Interviewer: The target is the Aspergillus protein Sin3b, possibly a single domain of it: MSSSEPGRSSQKGSGNDGSMGIMDAASFVNKVKDRFAERPELFNEFLLILQAYQRESRPLRKVYEQVEDLFGGEPDLMKDFKKFLPETTAYGR

The starting antibody Fv is: VH: QVQLKESGPGLVAPSQSLSITCTVSGFELTDLNVSWIRQPPGKGLEWLGVIRSSGFTFYNSAFLSRLSISKDNSKSQVFLKMNSLQTDDTAIYYCVRIASSEPTVWGAGTTVTVSS VL: DVLMTQTPLSLPVSLGDQASISCRSSQSKGHPNGYENMEWYLQKPGQSPQLLIYKASHRASGVPDRFSGSGSGTDFTLKINRVEAEDLGLYYCFQRRLGLTTFGGGTKLEIK

The two are predicted to dock like this:
Amino acid sequence: MSSSEPGRSSQKGSGNDGSMGIMDAASFVNKVKDRFAERPELFNEFLLILQAYQRESRPLRKVYEQVEDLFGGEPDLMKDFKKFLPETTAYGR
Amino acid sequence: QVQLKESGPGLVAPSQSLSITCTVSGFELTDLNVSWIRQPPGKGLEWLGVIRSSGFTFYNSAFLSRLSISKDNSKSQVFLKMNSLQTDDTAIYYCVRIASSEPTVWGAGTTVTVSS
Amino acid sequence: DVLMTQTPLSLPVSLGDQASISCRSSQSKGHPNGYENMEWYLQKPGQSPQLLIYKASHRASGVPDRFSGSGSGTDFTLKINRVEAEDLGLYYCFQRRLGLTTFGGGTKLEIK
């Protein structure tokens, strides 16, 4: 397992060494669902926004703006959402 | 530039229905939400409701039984319908684009007077 | 429904005074820090309301730095450091949360 440095172990290295937060996509989605429990339509809207991105190739910038509006009163949700974006380099780097 | 313009009937008799059209430009109704807000003469602002980009609507509970908001995305129009008007429904009615990360943009407002 | 209690209803000042306006929300549900969607508006006579503060403490573009917003939880404050004549009018607080929006009852800032 793992490589003792570096370059030598093109072999499958030691996996998963704490770079993976314990928050995963399912946990985040449940957090959103719980936060909007009294307004489940807003949770459904979140899912619709994600579906539009995935199925309709909607530009990420528009998806980001819609999620930002939905989570505007919930800054921790917005911070968590940013962690799951595949193009963080595109808008942060 | 984002703009919203209301068009309403001006004068409405008591017990009748109000219909107002908000025509928007500078953004797509599939991207952003539109709220309706009114201001009775000499009084404060009242939030009536919102139609979200998704089409879901939320209403102020005081108006829930007689208020309906809808839209036509392709025409960039949002519609307000309010039933059973009384004289205290006299107000300036605004459509308003409210977003978390951008300044709020107000329509110019349309005055509705409820009088026999 | 959420009630927004805004005080005072009338705030007479002299030019140059500091003014302070408060809003209290009756809503106890939601995230303790989630009231960042508090906004403050100024409505001058004959005009539409104009945004002063958003996200509780961020000044809108073009708003002088004598305006500041603060608060958390259910209690929020707008302060005007040195009132100028152009600041007179009707002030409103606005909160959007979980699909609902409410305005406070308003505060008339006027010359005493």

Where do they meet?

Designer: On a mostly helical site. Target Phe36, Leu42, Leu48 and Leu70 offer nonpolar surface among acidic Glu45, Glu68, Asp69 and Glu74 and basic Arg39, Arg58 and Lys62. Below, binder residues carry VH or VL, numbered sequentially along each chain, and unmarked residues are the target's. All structures and binding effects are a prediction model's judgments, not measurements.

Interviewer: What does VH S100Y + VL G34R do?

Designer: VH Ser100 grazes Glu68, Asp69 and Gly72, while VL Gly34 has no lasting contact. Predicted binding is about the same, so the parent stays. The tyrosine lies against those residues and Gly73. The arginine pairs with Asp76 but approaches Arg35, whose repulsion may offset the gains.

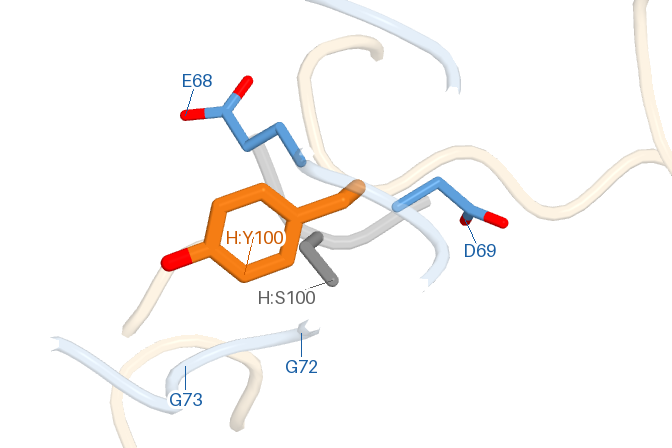
VH S100Y with Glu68, Asp69, Gly72 and Gly73, showing the old side chain gray, the new orange and target residues blue. Each close-up shows one of several predicted models, with close polar atoms joined by dashes; the discussion ignores those that don't recur across predictions.

Interviewer: And VH T30I + VH R52K?

Designer: VH Thr30 makes a backbone hydrogen bond with Gln66. VH Arg52, in CDR-H2, rests on Leu42 and Glu45 and forms salt bridges with Glu45 and Asp69. This design is predicted to bind more weakly. Lysine keeps the bridges but loses the packing, and isoleucine leaves Gln66. Either loss could matter.

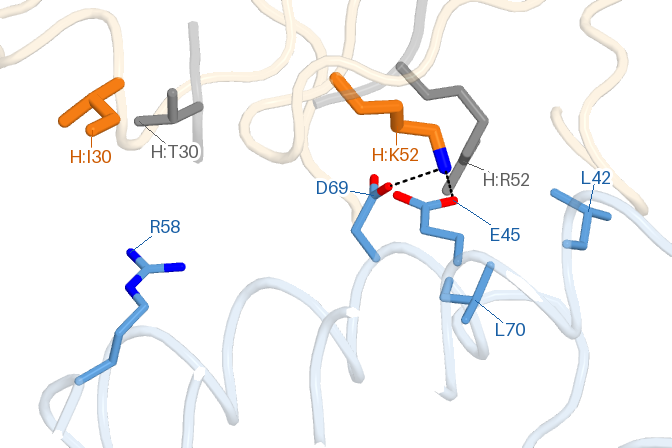
VH T30I + VH R52K with Leu42, Glu45 and Asp69.

Interviewer: What about VH S100K + VH S101R, in CDR-H3?

Designer: VH Ser100 skims the acidic patch, where VH Ser101 hydrogen-bonds to Glu68. The Fv is predicted to bind more weakly. Lysine contacts Glu68 and Asp69, and arginine forms a salt bridge with Glu68. These favorable-looking contacts don't explain the result.

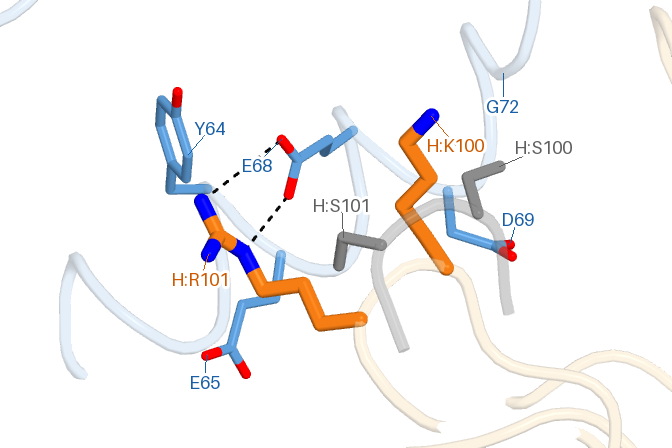
VH S100K + VH S101R with Glu65, Glu68 and Asp69.

Interviewer: How does VL N33D + VL L100F fare?

Designer: VL Asn33 has no settled partner, and VL Leu100, in CDR-L3, leans on Arg39. Predicted to bind more tightly, this design becomes the parent. Phenylalanine covers Glu38 and Arg39, aspartate brushes Pro75, and nearby VL His31 gains contacts with Glu74 and Asp76. The broader ring or a better-seated CDR-L1 may help.

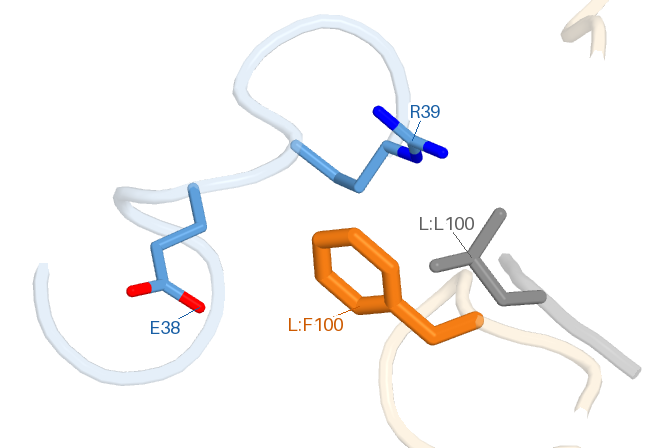
VL L100F with Glu38 and Arg39.

Interviewer: And VH S54L + VH P103N?

Designer: VH Ser54 hydrogen-bonds to Glu45, while VH Pro103 has no regular contact. The design is predicted to bind more tightly, and both edits carry forward. Leucine lies against Glu45 and Leu48, plausibly burying nonpolar surface. The asparagine stays clear of the target, but the pose shifts, so it could contribute indirectly.

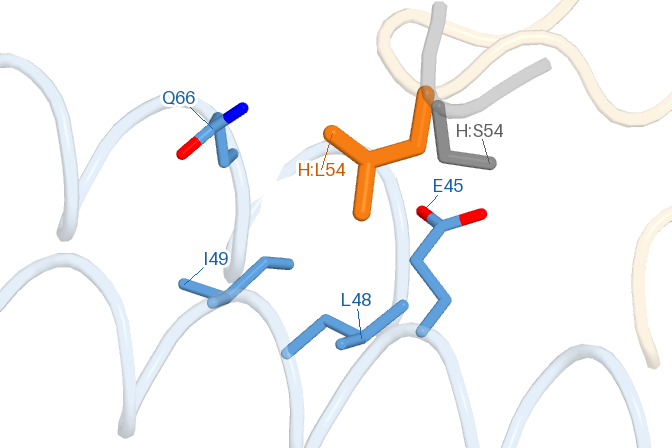
VH S54L with Glu45, Leu48 and Ile49.

Interviewer: What happens with VH S53T + VL G99P?

Designer: VH Ser53 hydrogen-bonds to Gln66, and VL Gly99 just reaches Leu42. This one is predicted to bind far more weakly. Threonine loses that bond, proline meets Arg39, and the pose moves, costing VH Asn33 its hold on Asp69. Added branching or a stiffer CDR-L3 may disturb the fit.

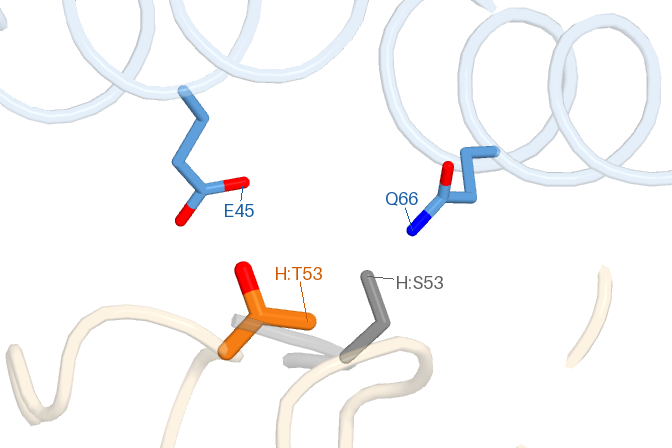
VH S53T with Glu45 and Gln66.

Interviewer: And VH D31Q + VL L98K?

Designer: VH Asp31, in CDR-H1, forms salt bridges with Arg58 and Lys62. VL Leu98 nestles against Arg35, Phe36 and Glu74. The result is predicted to bind more weakly. Neutral glutamine gives up the bridges, a likely cost. Lysine keeps leucine's neighbors but trades a backbone hydrogen bond with Glu74 for a bond to Arg35's backbone.

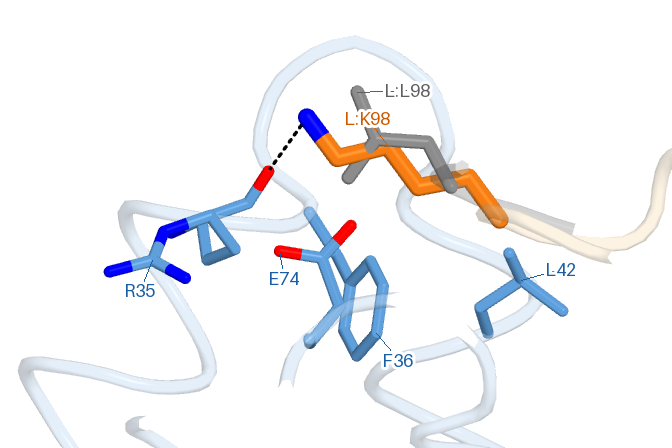
VL L98K with Arg35, Phe36 and Glu74.

Interviewer: What of VH L32K + VL Y35E?

Designer: VH Leu32 lightly touches Glu65 and Asp69, and VL Tyr35 covers Pro75, Asp76 and Lys79. Predicted binding hardly changes, leaving the parent in place. Lysine gains a salt bridge with Glu65 while glutamate loses the tyrosine's contacts, so the effects may cancel.

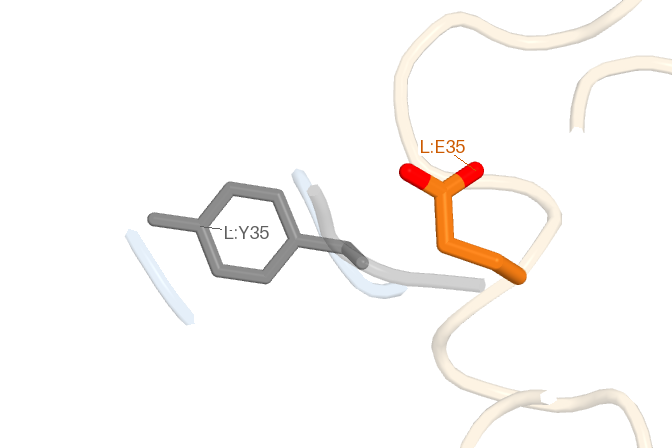
VL Y35E, with the old binder laid onto the new pose and no target residue near enough to draw.

Interviewer: And VL Y35N + VL L98I?

Designer: VL Tyr35 again starts around Pro75, and VL Leu98 against Arg35, Phe36 and Glu74. The design is predicted to bind more weakly. Asparagine loses contact. Isoleucine reaches Arg39 but drops the backbone bond with Glu74, and VL Arg97 loses its salt bridge there. Branching near the backbone may unsettle CDR-L3.

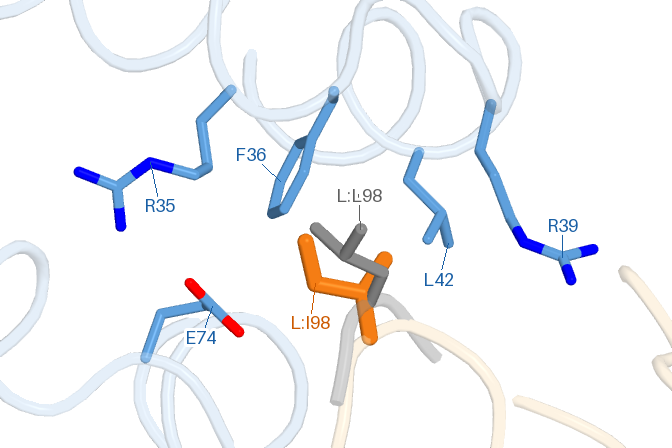
VL L98I with Arg35, Phe36, Arg39 and Glu74.

Interviewer: How about VH N33H + VH R52Y?

Designer: VH Asn33 contacts Asp69, while VH Arg52 lies on Leu42 and pairs with Glu45. This Fv is predicted to bind much more weakly. Histidine contacts Glu45, Gln66 and Asp69, and tyrosine covers Leu42, Glu45 and Leu70. The salt bridge disappears, and new CDR-H2 hydrogen bonds to Glu45 may be poor compensation.

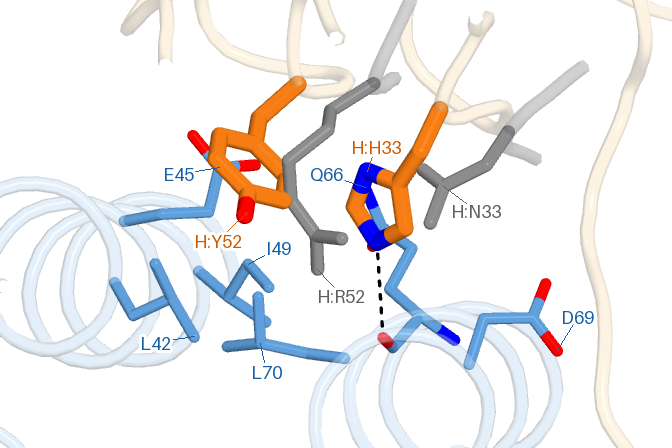
VH N33H + VH R52Y with Leu42, Glu45, Gln66, Asp69 and Leu70.

Interviewer: And VH D31A + VL R97Y?

Designer: VH Asp31 pairs with Arg58 and Lys62, and VL Arg97 with Glu74, despite nearby Arg35. The design is predicted to bind far more weakly. Alanine touches Gln66, and tyrosine scarcely reaches Glu74. Removing salt bridges from both chains is the probable cause.

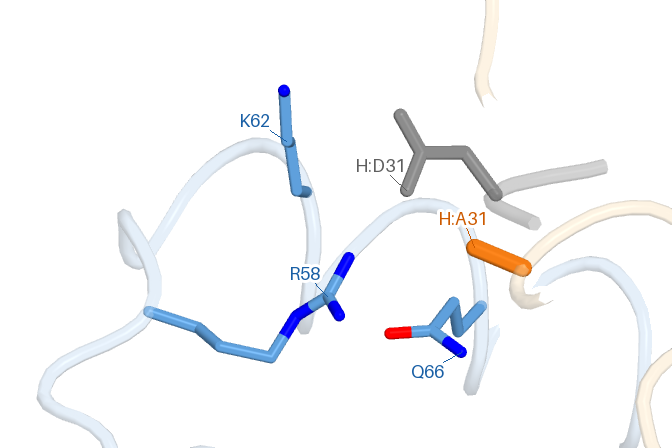
VH D31A with Arg58, Lys62 and Gln66.

Interviewer: What does VH F56V + VH F58M do?

Designer: In CDR-H2, VH Phe56 rests on Glu41 and Glu45, and VH Phe58 on Glu41 and Leu42. This design is predicted to bind more tightly and replaces the parent. Valine keeps Glu41, and methionine lies along Arg39 and Leu42. Slimmer side chains may suit this charged surface, though the contacts give no clear explanation.

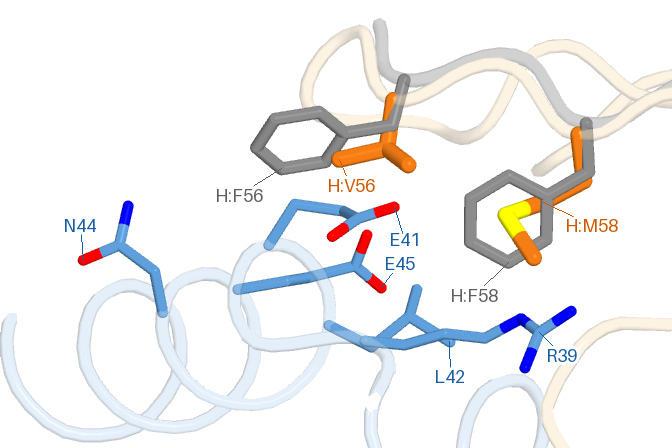
VH F56V + VH F58M with Arg39, Glu41, Leu42 and Glu45.

Interviewer: And VL K29H + VL Y35L?

Designer: VL Lys29 has no stable contact, and VL Tyr35 now only grazes Gly73 and Glu74. Binding is predicted to stay similar, so the parent remains. Histidine finds no partner, while leucine settles on Pro75, Asp76 and Lys79, suggesting that packing there adds little.

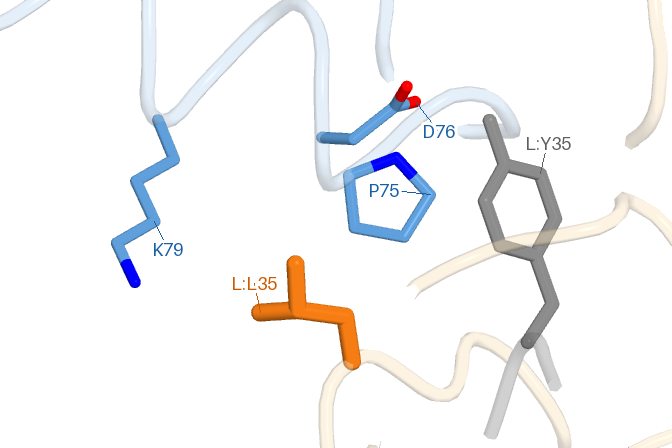
VL Y35L with Pro75, Asp76 and Lys79, the old binder overlaid on the new pose.

Interviewer: What about VH I98R + VL K29R?

Designer: VH Ile98 brushes Asp69, and VL Lys29 is unengaged. The Fv is predicted to bind more weakly. Neither arginine holds the target. Despite gains elsewhere, VH Arg97 loses its bridge with Asp69 and VH Ser100 its bond to Glu68, suggesting a disturbed CDR-H3.

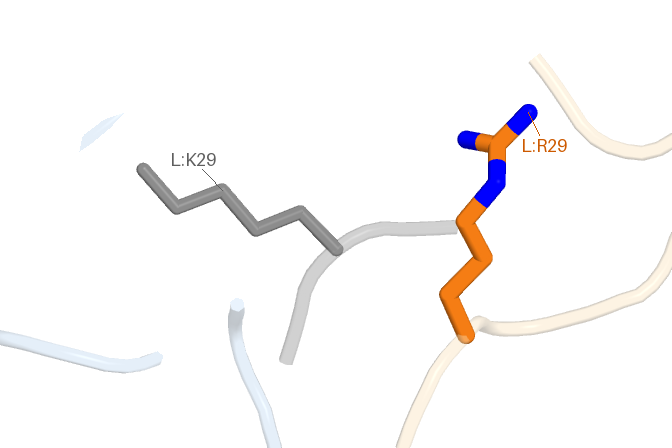
VL K29R, with the old binder overlaid on the new pose and no target residue close enough to show.

Interviewer: And VH R52K + VL G99L?

Designer: VH Arg52 spans Leu42, Glu45 and Leu70, and VL Gly99 skims Leu42. This design is predicted to bind far more weakly. Lysine keeps the Glu45 bridge but leaves those leucines, while VL Leu99 meets Glu38 and Arg39. Lost packing, lost glycine flexibility or both could be responsible.

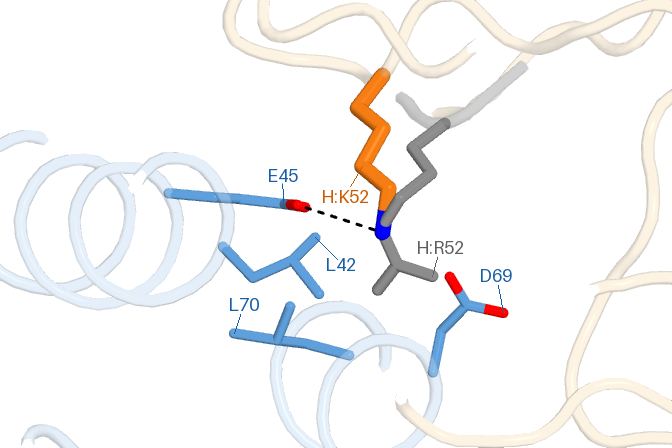
VH R52K with Leu42, Glu45, Asp69 and Leu70.

Interviewer: Which design comes out best?

Designer: The one carrying VH S54L + F56V + F58M + P103N and VL N33D + L100F. Its interface is modelled with confidence, and it is predicted to bind far more tightly than the start: VH: QVQLKESGPGLVAPSQSLSITCTVSGFELTDLNVSWIRQPPGKGLEWLGVIRSLGVTMYNSAFLSRLSISKDNSKSQVFLKMNSLQTDDTAIYYCVRIASSENTVWGAGTTVTVSS VL: DVLMTQTPLSLPVSLGDQASISCRSSQSKGHPDGYENMEWYLQKPGQSPQLLIYKASHRASGVPDRFSGSGSGTDFTLKINRVEAEDLGLYYCFQRRLGFTTFGGGTKLEIK

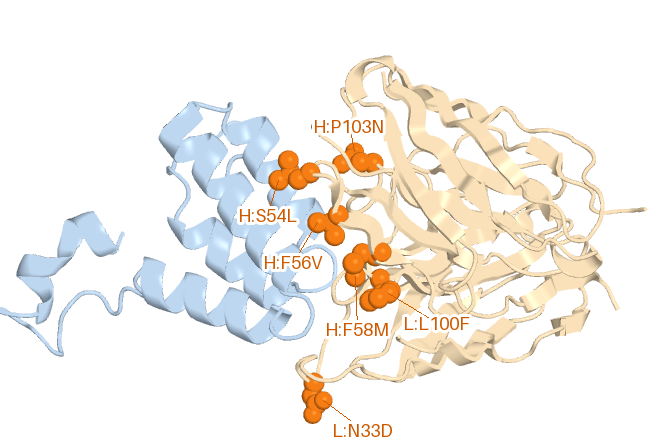
The final complex, with the target pale blue, the binder pale orange and changed side chains as orange spheres.

Interviewer: What does this target want from a binder?

Designer: Edits come in pairs, so individual roles are inferred. The predictions favor matched charges: VH Asp31 with Arg58 and Lys62, VH Arg97 with Asp69, VL Arg97 with Glu74, and VH Arg52 pairing with Glu45 while covering Leu42 and Leu70.

Around these, they favor nonpolar side chains: VH Leu54 at Leu48, VH Val56 at Glu41, VH Met58 at Leu42, VL Leu98 at Phe36 and VL Phe100 at Arg39. They also favor keeping VH Ser53 and VL Gly99 small. They argue against removing those salt bridges, substituting lysine for VH Arg52, or adding positive charge to CDR-H3 merely because the facing surface is acidic.